Designing a nanobody against the ribonuclease E inhibitor RraB

The target is RraB from the Rhizobium/Agrobacterium group, possibly a single domain of it: MDDTFPDDEHGDVLRQMKEQGDDLSAPRDVDFSVVFPDEASAQSFIEIMKTHFDKIRYSKIETLEQPTWDVTATRFMIPSYREITQMEQLLGNAAAEFGGENDGWGCFSVIK

The starting nanobody, numbered sequentially along its chain, is: EVQLVESGGGLVQAGGSLRLSCVASGINIENNFLAWYRQPPGNERDWVATIFDEITAAADSVKGRFTVSRDNAKNTLYLQMNSLEPEDTATYYCWDLTNLIWGQGTLVTVSS

Computed backbone of the complex, before any changes:
């Protein structure tokens, strides 16, 4: 077991990346996803966030019950546990204010 | 106790200027995502400006007239409002999105 990461959801992901050979000290584009029940809510979130991320995009996702709007905000960063958890908290707080919620994060691997 | 306290509101003639302050206590705002919102009488709360990672953004309606800034030594967020118009009349709130804390608001009245 890699003792450098907490035993939680985000720590487990980072531990798995390191075990697969990822150079976690290398910065890369990290995508953070949030979902909203309507387009107006997603647009309000994007308005206050867009200048602060390298890019933001959104799309309508059709579901069996009702559509959702998936917003992805991208930031070039080192994917440390601290930075990932702080960003997830920030985006979760912002999303909740507009009726949305976190929908995970991800990035491409960087193999030395 | 964690709180945000706005001040600097008041009555000003159109074309005038005001500077609003938001003093934080019980938290350090240095790296936080901070915002100003305003609520015009009888209307919903509207986004005004944000600051995060020394990058600022402002709503189109106030762009070029309002400037957000932060003084980390004083743990204070500012909103410099120039060229005020009657449509700027509102209660102004500061918001620490990182900690999900709102201030109590300060009233700005712009007379023609």
């Amino acid at each position: 077991m890699d003792d450098t990461f907490p035993d939680d959801e985000h720590g487990d992901v980072l531990r798995q990346m390191k075990e697969q050979g990822d150079d976690l000290s290398a910065p890369r584009d990290v995508d953070f996803s949030v979902v909203f029940p309507d387009e107006a809510s997603a647009q309000s979130f994007i308005e206050i966030m867009k200048t602060h991320f390298d890019k933001i995009r959104y799309s309508k996702i059709e579901t069996l019950e009702q559509p959702t709007w998936d917003v992805t905000a991208t930031r070039f960063m080192i994917p440390s546990y601290r930075e990932i958890t702080q960003m997830e908290q920030l985006l979760g707080n912002a999303a909740a204010e507009f009726g949305g919620e976190n929908d995970g994060w991800g990035c491409f691997s960087v193999i030395k | 106790e964690v709180q945000l306290v706005e001040s600097g509101g008041g009555l000003v003639q159109a074309g005038g200027s005001l500077r609003l302050s938001c003093v934080a206590s019980g938290i350090n705002i240095e790296n936080n995502f901070l915002a100003w919102y305003r609520q015009p009488p009888g209307n919903e709360r509207d986004w005004v400006a944000t600051i995060f990672d020394e990058i600022t953004a402002a709503a189109d309606s106030v762009k070029g007239r309002f400037t957000v800034s932060r003084d980390n030594a004083k743990n204070t967020l500012y909103l410099q409002m120039n060229s005020l118009e009657p449509e700027d009349t509102a209660t102004y709130y500061c918001w620490d999105l990182t900690n999900l804390i709102w201030g109590q608001g300060t009233l700005v009245t712009v007379s023609s």

All structures and binding outcomes here are computed, not measured.

Carrying p.Phe52Ile + p.Asn99Leu, the binder is predicted to attach far less firmly. Phe52 in CDR2 lies against the target's His52 and Leu90, while Asn99 in CDR3 has no stable partner. The mutant finds no reliable binding position. Losing the aromatic ring is a plausible cause, though the substitutions are not tested separately. The starting sequence remains the working design, meaning the best so far.

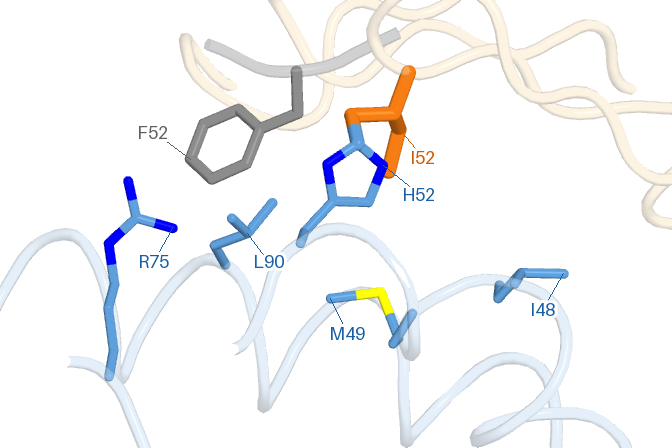
The binder's p.Phe52Ile, with the old side chain gray, the new one orange, and target residues including His52 and Leu90 blue. Only one of the repeated predictions is pictured each time, with dashes for its possible hydrogen bonds; the discussion ignores those that don't recur across predictions.

Predicted binding of the p.Leu100Gln mutant is essentially unchanged. Leu100 in CDR3 rests against the target's Asn93, and glutamine keeps that contact while adding a hydrogen bond to its backbone. But the binder's Leu97 loses its hold on Asn93, and Thr98 loses a backbone hydrogen bond with the target's Gln89. Gain and losses seem to cancel, and leucine stays.

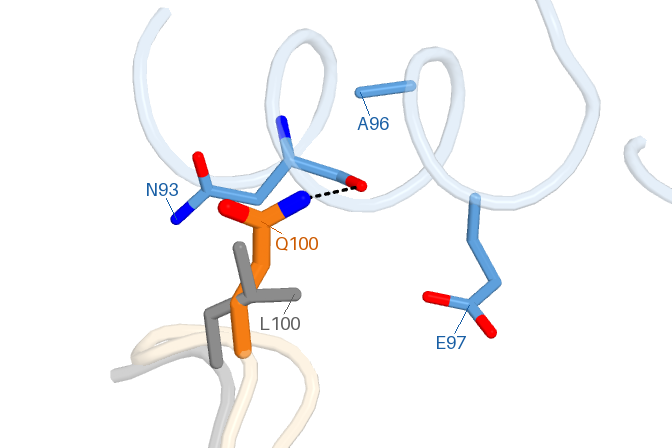
The binder's p.Leu100Gln beside target Asn93, Ala96 and Glu97.

If p.Phe33His + p.Thr50Ile is applied, binding is expected to fall sharply. Phe33 in CDR1 sits among the target's Met49, His52 and Leu90, and Thr50 in CDR2 touches and hydrogen-bonds to that same histidine. The mutant cannot be placed with confidence. Histidine brings polarity to a largely greasy patch and isoleucine lacks threonine's hydroxyl, so either could be responsible.

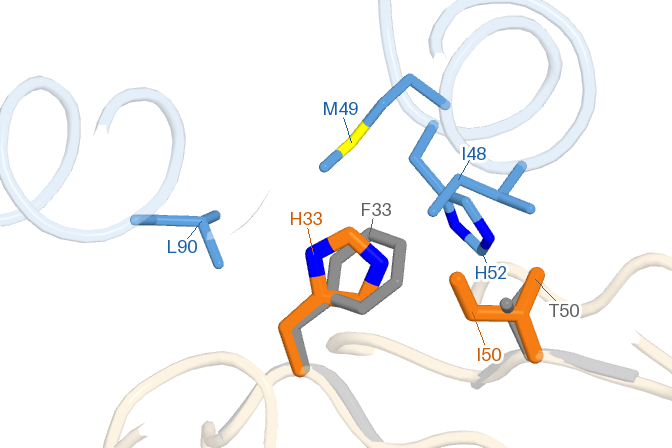
The p.Phe33His + p.Thr50Ile mutant overlaid on the working design's pose, near target Met49, His52 and Leu90.

With p.Phe33Tyr + p.Thr56Asn, the binder should attach much less firmly, according to the model. Tyrosine adds a hydroxyl to the ring that meets the target's Met49, His52 and Leu90, while Thr56 in CDR2 only grazes the target's Thr51 and His52. No dependable complex emerges. I suspect the more buried position 33, but this pair cannot settle the matter.

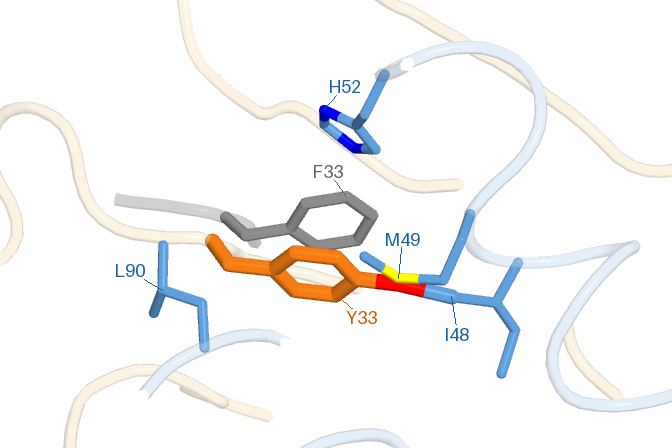
The binder's p.Phe33Tyr among target Ile48, Met49, His52 and Leu90.

Predicted binding of the p.Phe52Trp + p.Leu100Ala mutant is improved. Tryptophan keeps the phenylalanine's contacts with the target's His52 and Leu90 and extends to Phe53, Arg75 and Met87. Its broad indole ring is well suited to aromatic, methionine and arginine neighbors. Ala100, though small, still touches the target's Asn93. Elsewhere, the framework residue Trp102 now leans on and hydrogen-bonds to the target's Glu97, while the binder's Leu97 stops packing against Leu90, Asn93 and Ala94. The wider reach at 52 is an attractive explanation, but credit belongs to the pair, and both enter the working design.

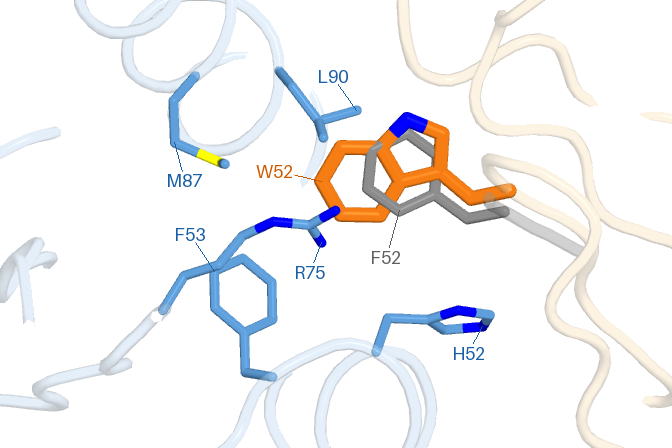
The binder's p.Phe52Trp against target His52, Phe53, Arg75, Met87 and Leu90.

Apply p.Ala57Thr + p.Leu97Arg, and computed binding drops steeply. Ala57 in CDR2 lies against the target's Thr51, and Leu97 in CDR3 makes a backbone hydrogen bond with the target's Asn93. The mutant has no convincing docked arrangement. A long, charged arginine may fit badly near the target's Leu90 and Ala94, or threonine may crowd position 57.

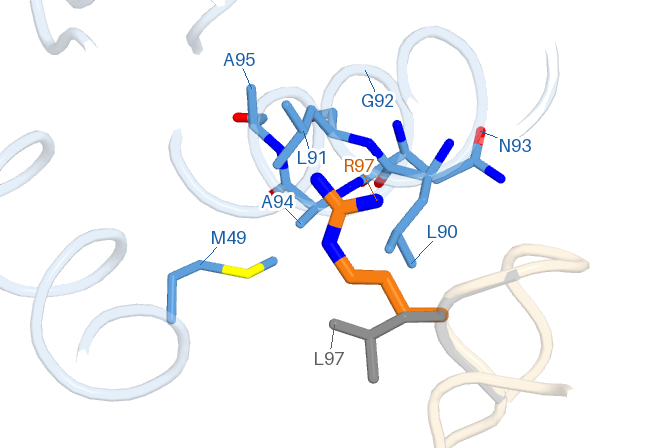
The binder's p.Leu97Arg overlaid on the working design's pose, near target Met49, Leu90, Asn93 and Ala94.

Carrying p.Phe33Tyr + p.Ala57Ser, the binder is predicted to hold far less firmly. Tyr33 keeps the phenylalanine's neighbors and adds a hydrogen bond to the backbone of the target's Ile48, and Ser57 still meets the target's Thr51. The binder's Leu97 even recovers its earlier packing. However, Thr50 no longer lies against the target's His52, and Trp102 lets go of Glu97. Perhaps making room for the hydroxyl shifts the binder; either way, an extra hydrogen bond does not guarantee a better interface.

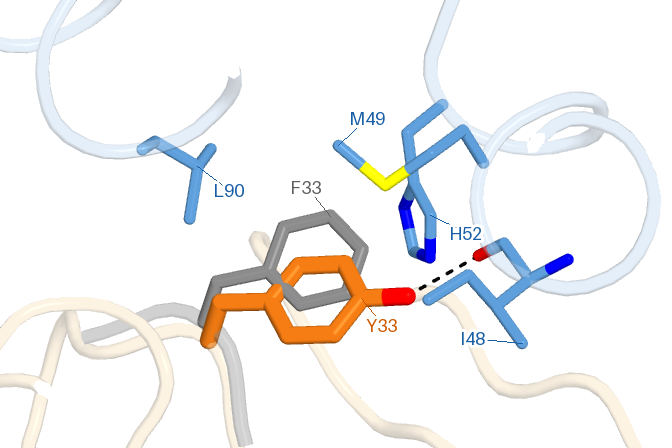
The binder's p.Phe33Tyr with target Ile48, Met49, His52 and Leu90.

For the p.Phe33Ser + p.Ile55Tyr mutant, predicted binding is severely impaired, and the model cannot settle on a complex. Serine is too small to fill the space Phe33 occupies by the target's Met49, His52 and Leu90. Ile55 in CDR2 also touches that histidine, and tyrosine is much bulkier. A cavity on one side and crowding on the other could each contribute.

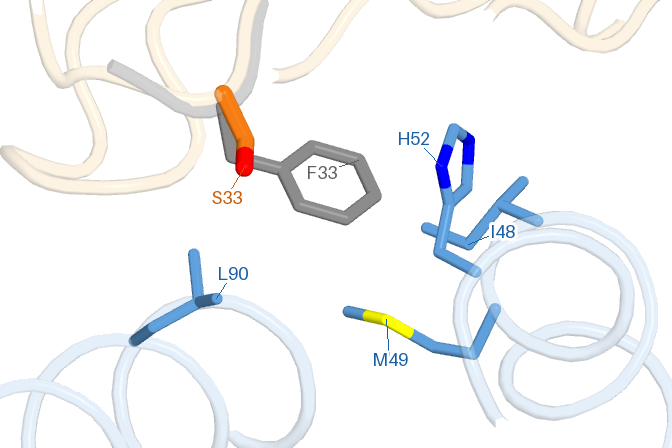
The binder's p.Phe33Ser overlaid on the working design's pose, near target Met49, His52 and Leu90.

If p.Ala58Tyr is applied, binding is expected to stay about flat. Neither side chain at this CDR2 position makes lasting contact with the target, so the ring presumably has nothing to work on. The binder's Thr98 loses its backbone hydrogen bond with the target's Gln89 at no evident cost. Alanine is retained.

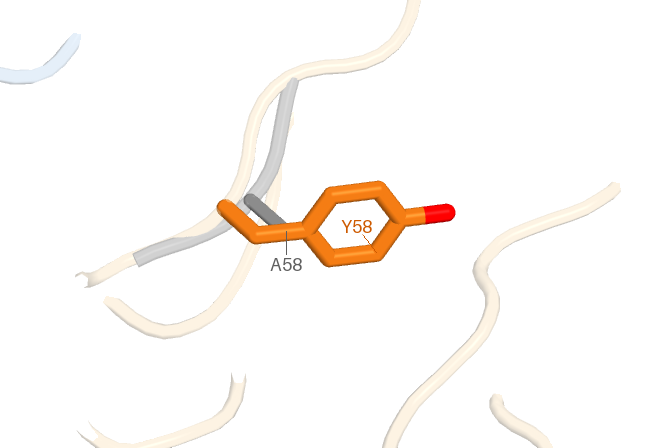
The binder's p.Ala58Tyr, with no target residue near enough to draw.

With p.Trp52Asp + p.Thr98Ser, the modelled binder attaches less firmly. Asp52 still touches the target's His52 and forms a salt bridge with Arg75, but gives up Phe53, Met87 and Leu90. Ser98 in CDR3 keeps a backbone hydrogen bond with the target's Gln89 and loses the one with Asn93. The binder's Ile55 and Leu97 pick up contacts with the target's Thr51 and Ala94, respectively, yet Trp102 leaves Glu97, and the binder's Asp60 comes near the target's like-charged Glu47. An exposed salt bridge probably cannot replace so much buried surface, although the serine may share the blame.

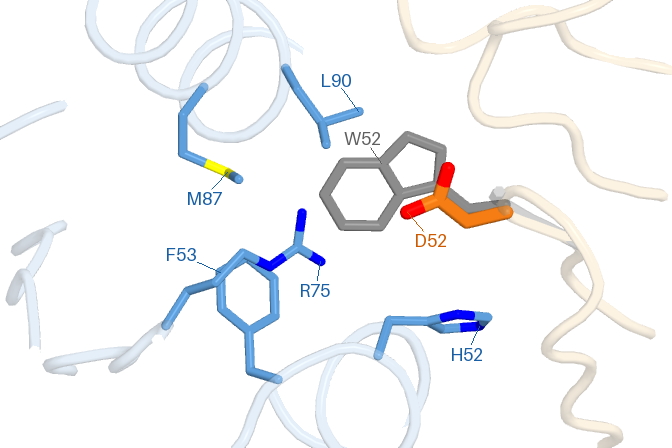
The binder's p.Trp52Asp near target His52, Phe53, Arg75, Met87 and Leu90.

Binding of the p.Leu97Ile mutant is predicted to improve. In the working design, Leu97 offers only its backbone hydrogen bond with the target's Asn93. Isoleucine keeps this and also nestles against the target's Leu90 and Ala94. The two side chains are the same size, so branching closer to the backbone probably suits this helix surface better. Thr98 loses its bond with the target's Gln89, but Ile97 joins the working design.

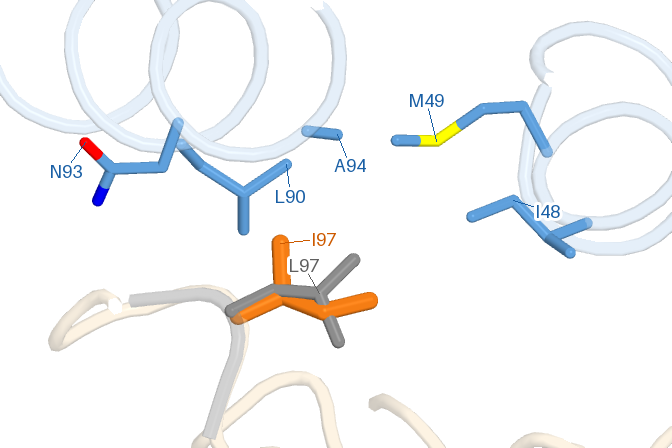
The binder's p.Leu97Ile beside target Leu90, Asn93 and Ala94.

Introduce p.Ala100Asn, and expected binding goes down. Both side chains touch the target's Asn93, and asparagine gains no hydrogen bond in return for its polar amide. Since glutamine was tolerated here in the starting design, polarity alone is an unsatisfying explanation, and the contacts do not account for the loss.

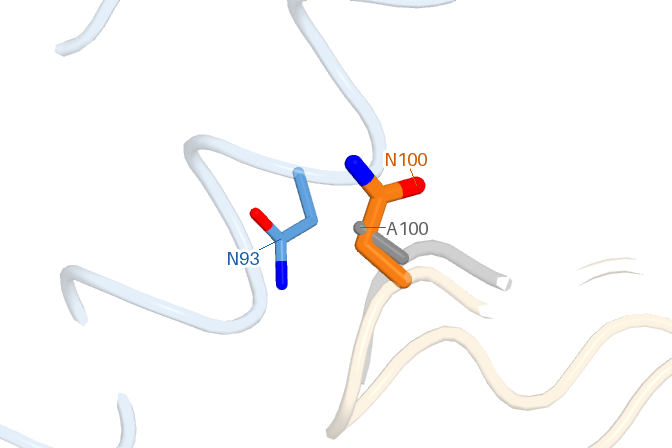
The binder's p.Ala100Asn next to target Asn93.

Carrying p.Phe33Met + p.Trp95Tyr, the binder is computed to attach less firmly. Met33 reaches the same target residues as phenylalanine, though with a flexible chain in place of a rigid ring. Trp95 in CDR3 covers the target's Ala94 and Glu97, whereas tyrosine merely brushes Asn93. Thr98 regains its bond with the target's Gln89, but Trp102 loses its hydrogen bond to Glu97. The clearer structural loss is at 95, though methionine may cost something too.

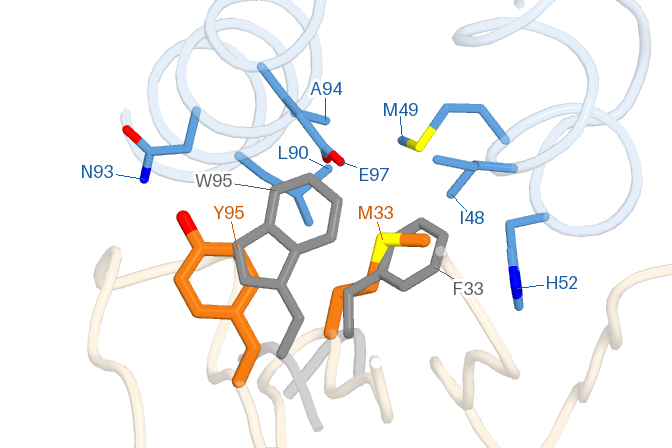
The binder's p.Phe33Met + p.Trp95Tyr with target Met49, His52, Leu90, Asn93, Ala94 and Glu97.

Predicted binding of the p.Trp95Phe mutant is badly impaired. The smaller ring loses the target's Ala94 and scarcely reaches Glu97. Again Thr98 recovers its bond with the target's Gln89 while Trp102 loses its hydrogen bond to Glu97. This substitution stands alone, so it argues that aromatic character is not enough at 95: the full indole seems necessary, both to cover the helix and perhaps to position Trp102.

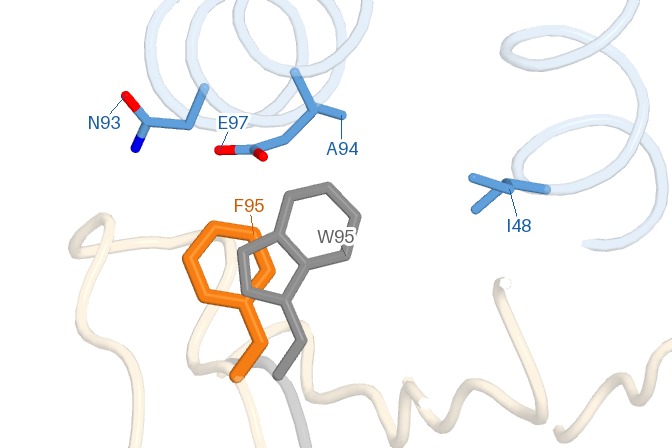
The binder's p.Trp95Phe near target Asn93, Ala94 and Glu97.

If p.Phe33Tyr + p.Ala100Gln is applied, modelled binding goes down a long way. Tyr33 again keeps its packing and hydrogen-bonds to the backbone of the target's Ile48, while Gln100 touches Asn93 as alanine does. Around them the interface loosens: Thr50 loses its packing with the target's His52, Trp95 its contact with Ala94, and Trp102 its hydrogen bond to Glu97. Tyr33 has now fared very poorly with three different partners, which implicates it strongly without isolating it.

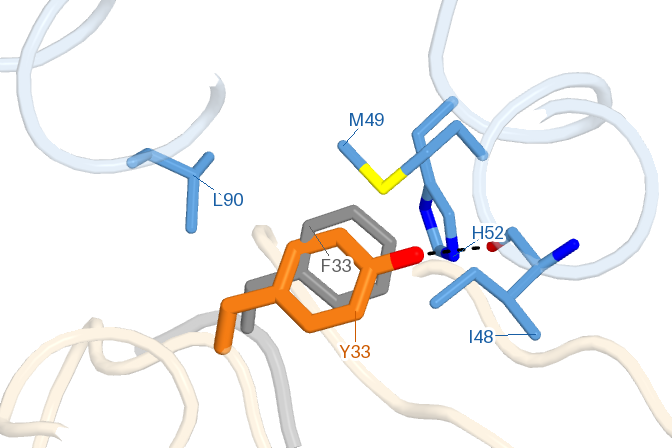
The binder's p.Phe33Tyr close to target Ile48, Met49, His52 and Leu90.

With p.Phe33Leu, the binder is expected to hold less firmly. Leucine preserves contact with the target's Met49 and Leu90 but not with His52. Hydrophobicity evidently does only part of the job, and the flat phenyl ring probably matters for meeting the histidine as well.

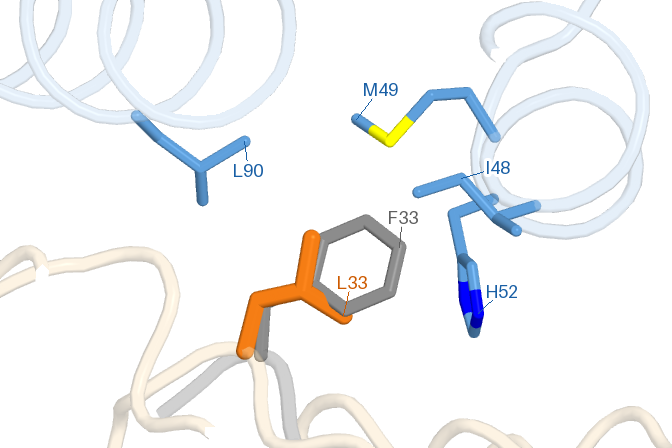
The binder's p.Phe33Leu among target Ile48, Met49, His52 and Leu90.

For the p.Thr98Val + p.Asn99Glu mutant, computed binding is impaired. Val98 keeps the backbone hydrogen bond with the target's Asn93, as a main-chain interaction allows. Asn99 just skims that residue, and glutamate makes no lasting contact. These small differences explain little, although losing a hydroxyl or adding negative charge near an acidic target could contribute.

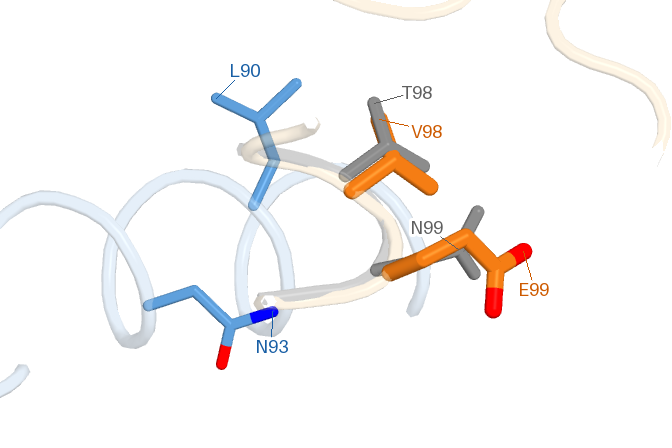
The binder's p.Thr98Val + p.Asn99Glu near target Leu90 and Asn93.

The best design overall carries p.Phe52Trp + p.Leu97Ile + p.Leu100Ala. It is predicted to bind far better than the starting nanobody, with a confidently modelled interface.

Its sequence is: EVQLVESGGGLVQAGGSLRLSCVASGINIENNFLAWYRQPPGNERDWVATIWDEITAAADSVKGRFTVSRDNAKNTLYLQMNSLEPEDTATYYCWDITNAIWGQGTLVTVSS

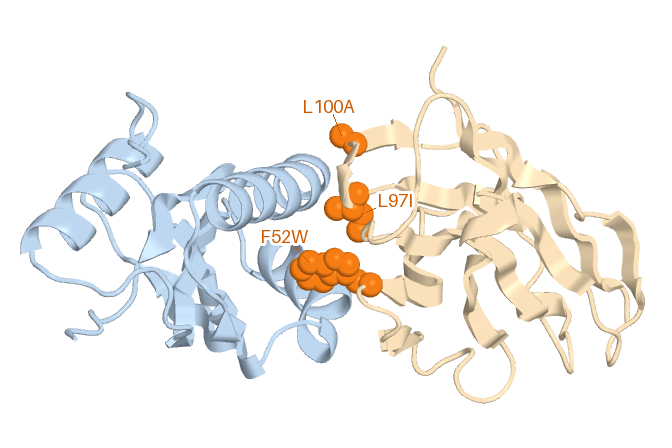
The whole final complex, with the target pale blue, the binder pale orange, and side chains that differ from the start as orange spheres.

The predictions favor a binder that lays well-fitted hydrophobic side chains across two of RraB's helices. Around the target's Met49, His52 and Leu90, they favor phenylalanine at binder position 33 and tryptophan at 52, which also reaches Phe53, Arg75 and Met87. Along the target's Leu90 to Glu97, they favor tryptophan at 95, isoleucine at 97 and, more tentatively, alanine at 100, with Trp102 hydrogen-bonded to Glu97 and the backbones of 97 and 98 bonded to Asn93.

Thr50's hydrogen bond to the target's His52, Asp53's salt bridge with Arg75, and the contacts of Trp47, Ile55 and Ala57 with the Glu47 to His52 stretch complete the modelled interface, though none is tested alone. The predictions argue against smaller rings at 95, against replacing Phe33, particularly with tyrosine, and against trading packing at 52 for a salt bridge. Added bulk at 58, out of the target's reach, appears to buy nothing.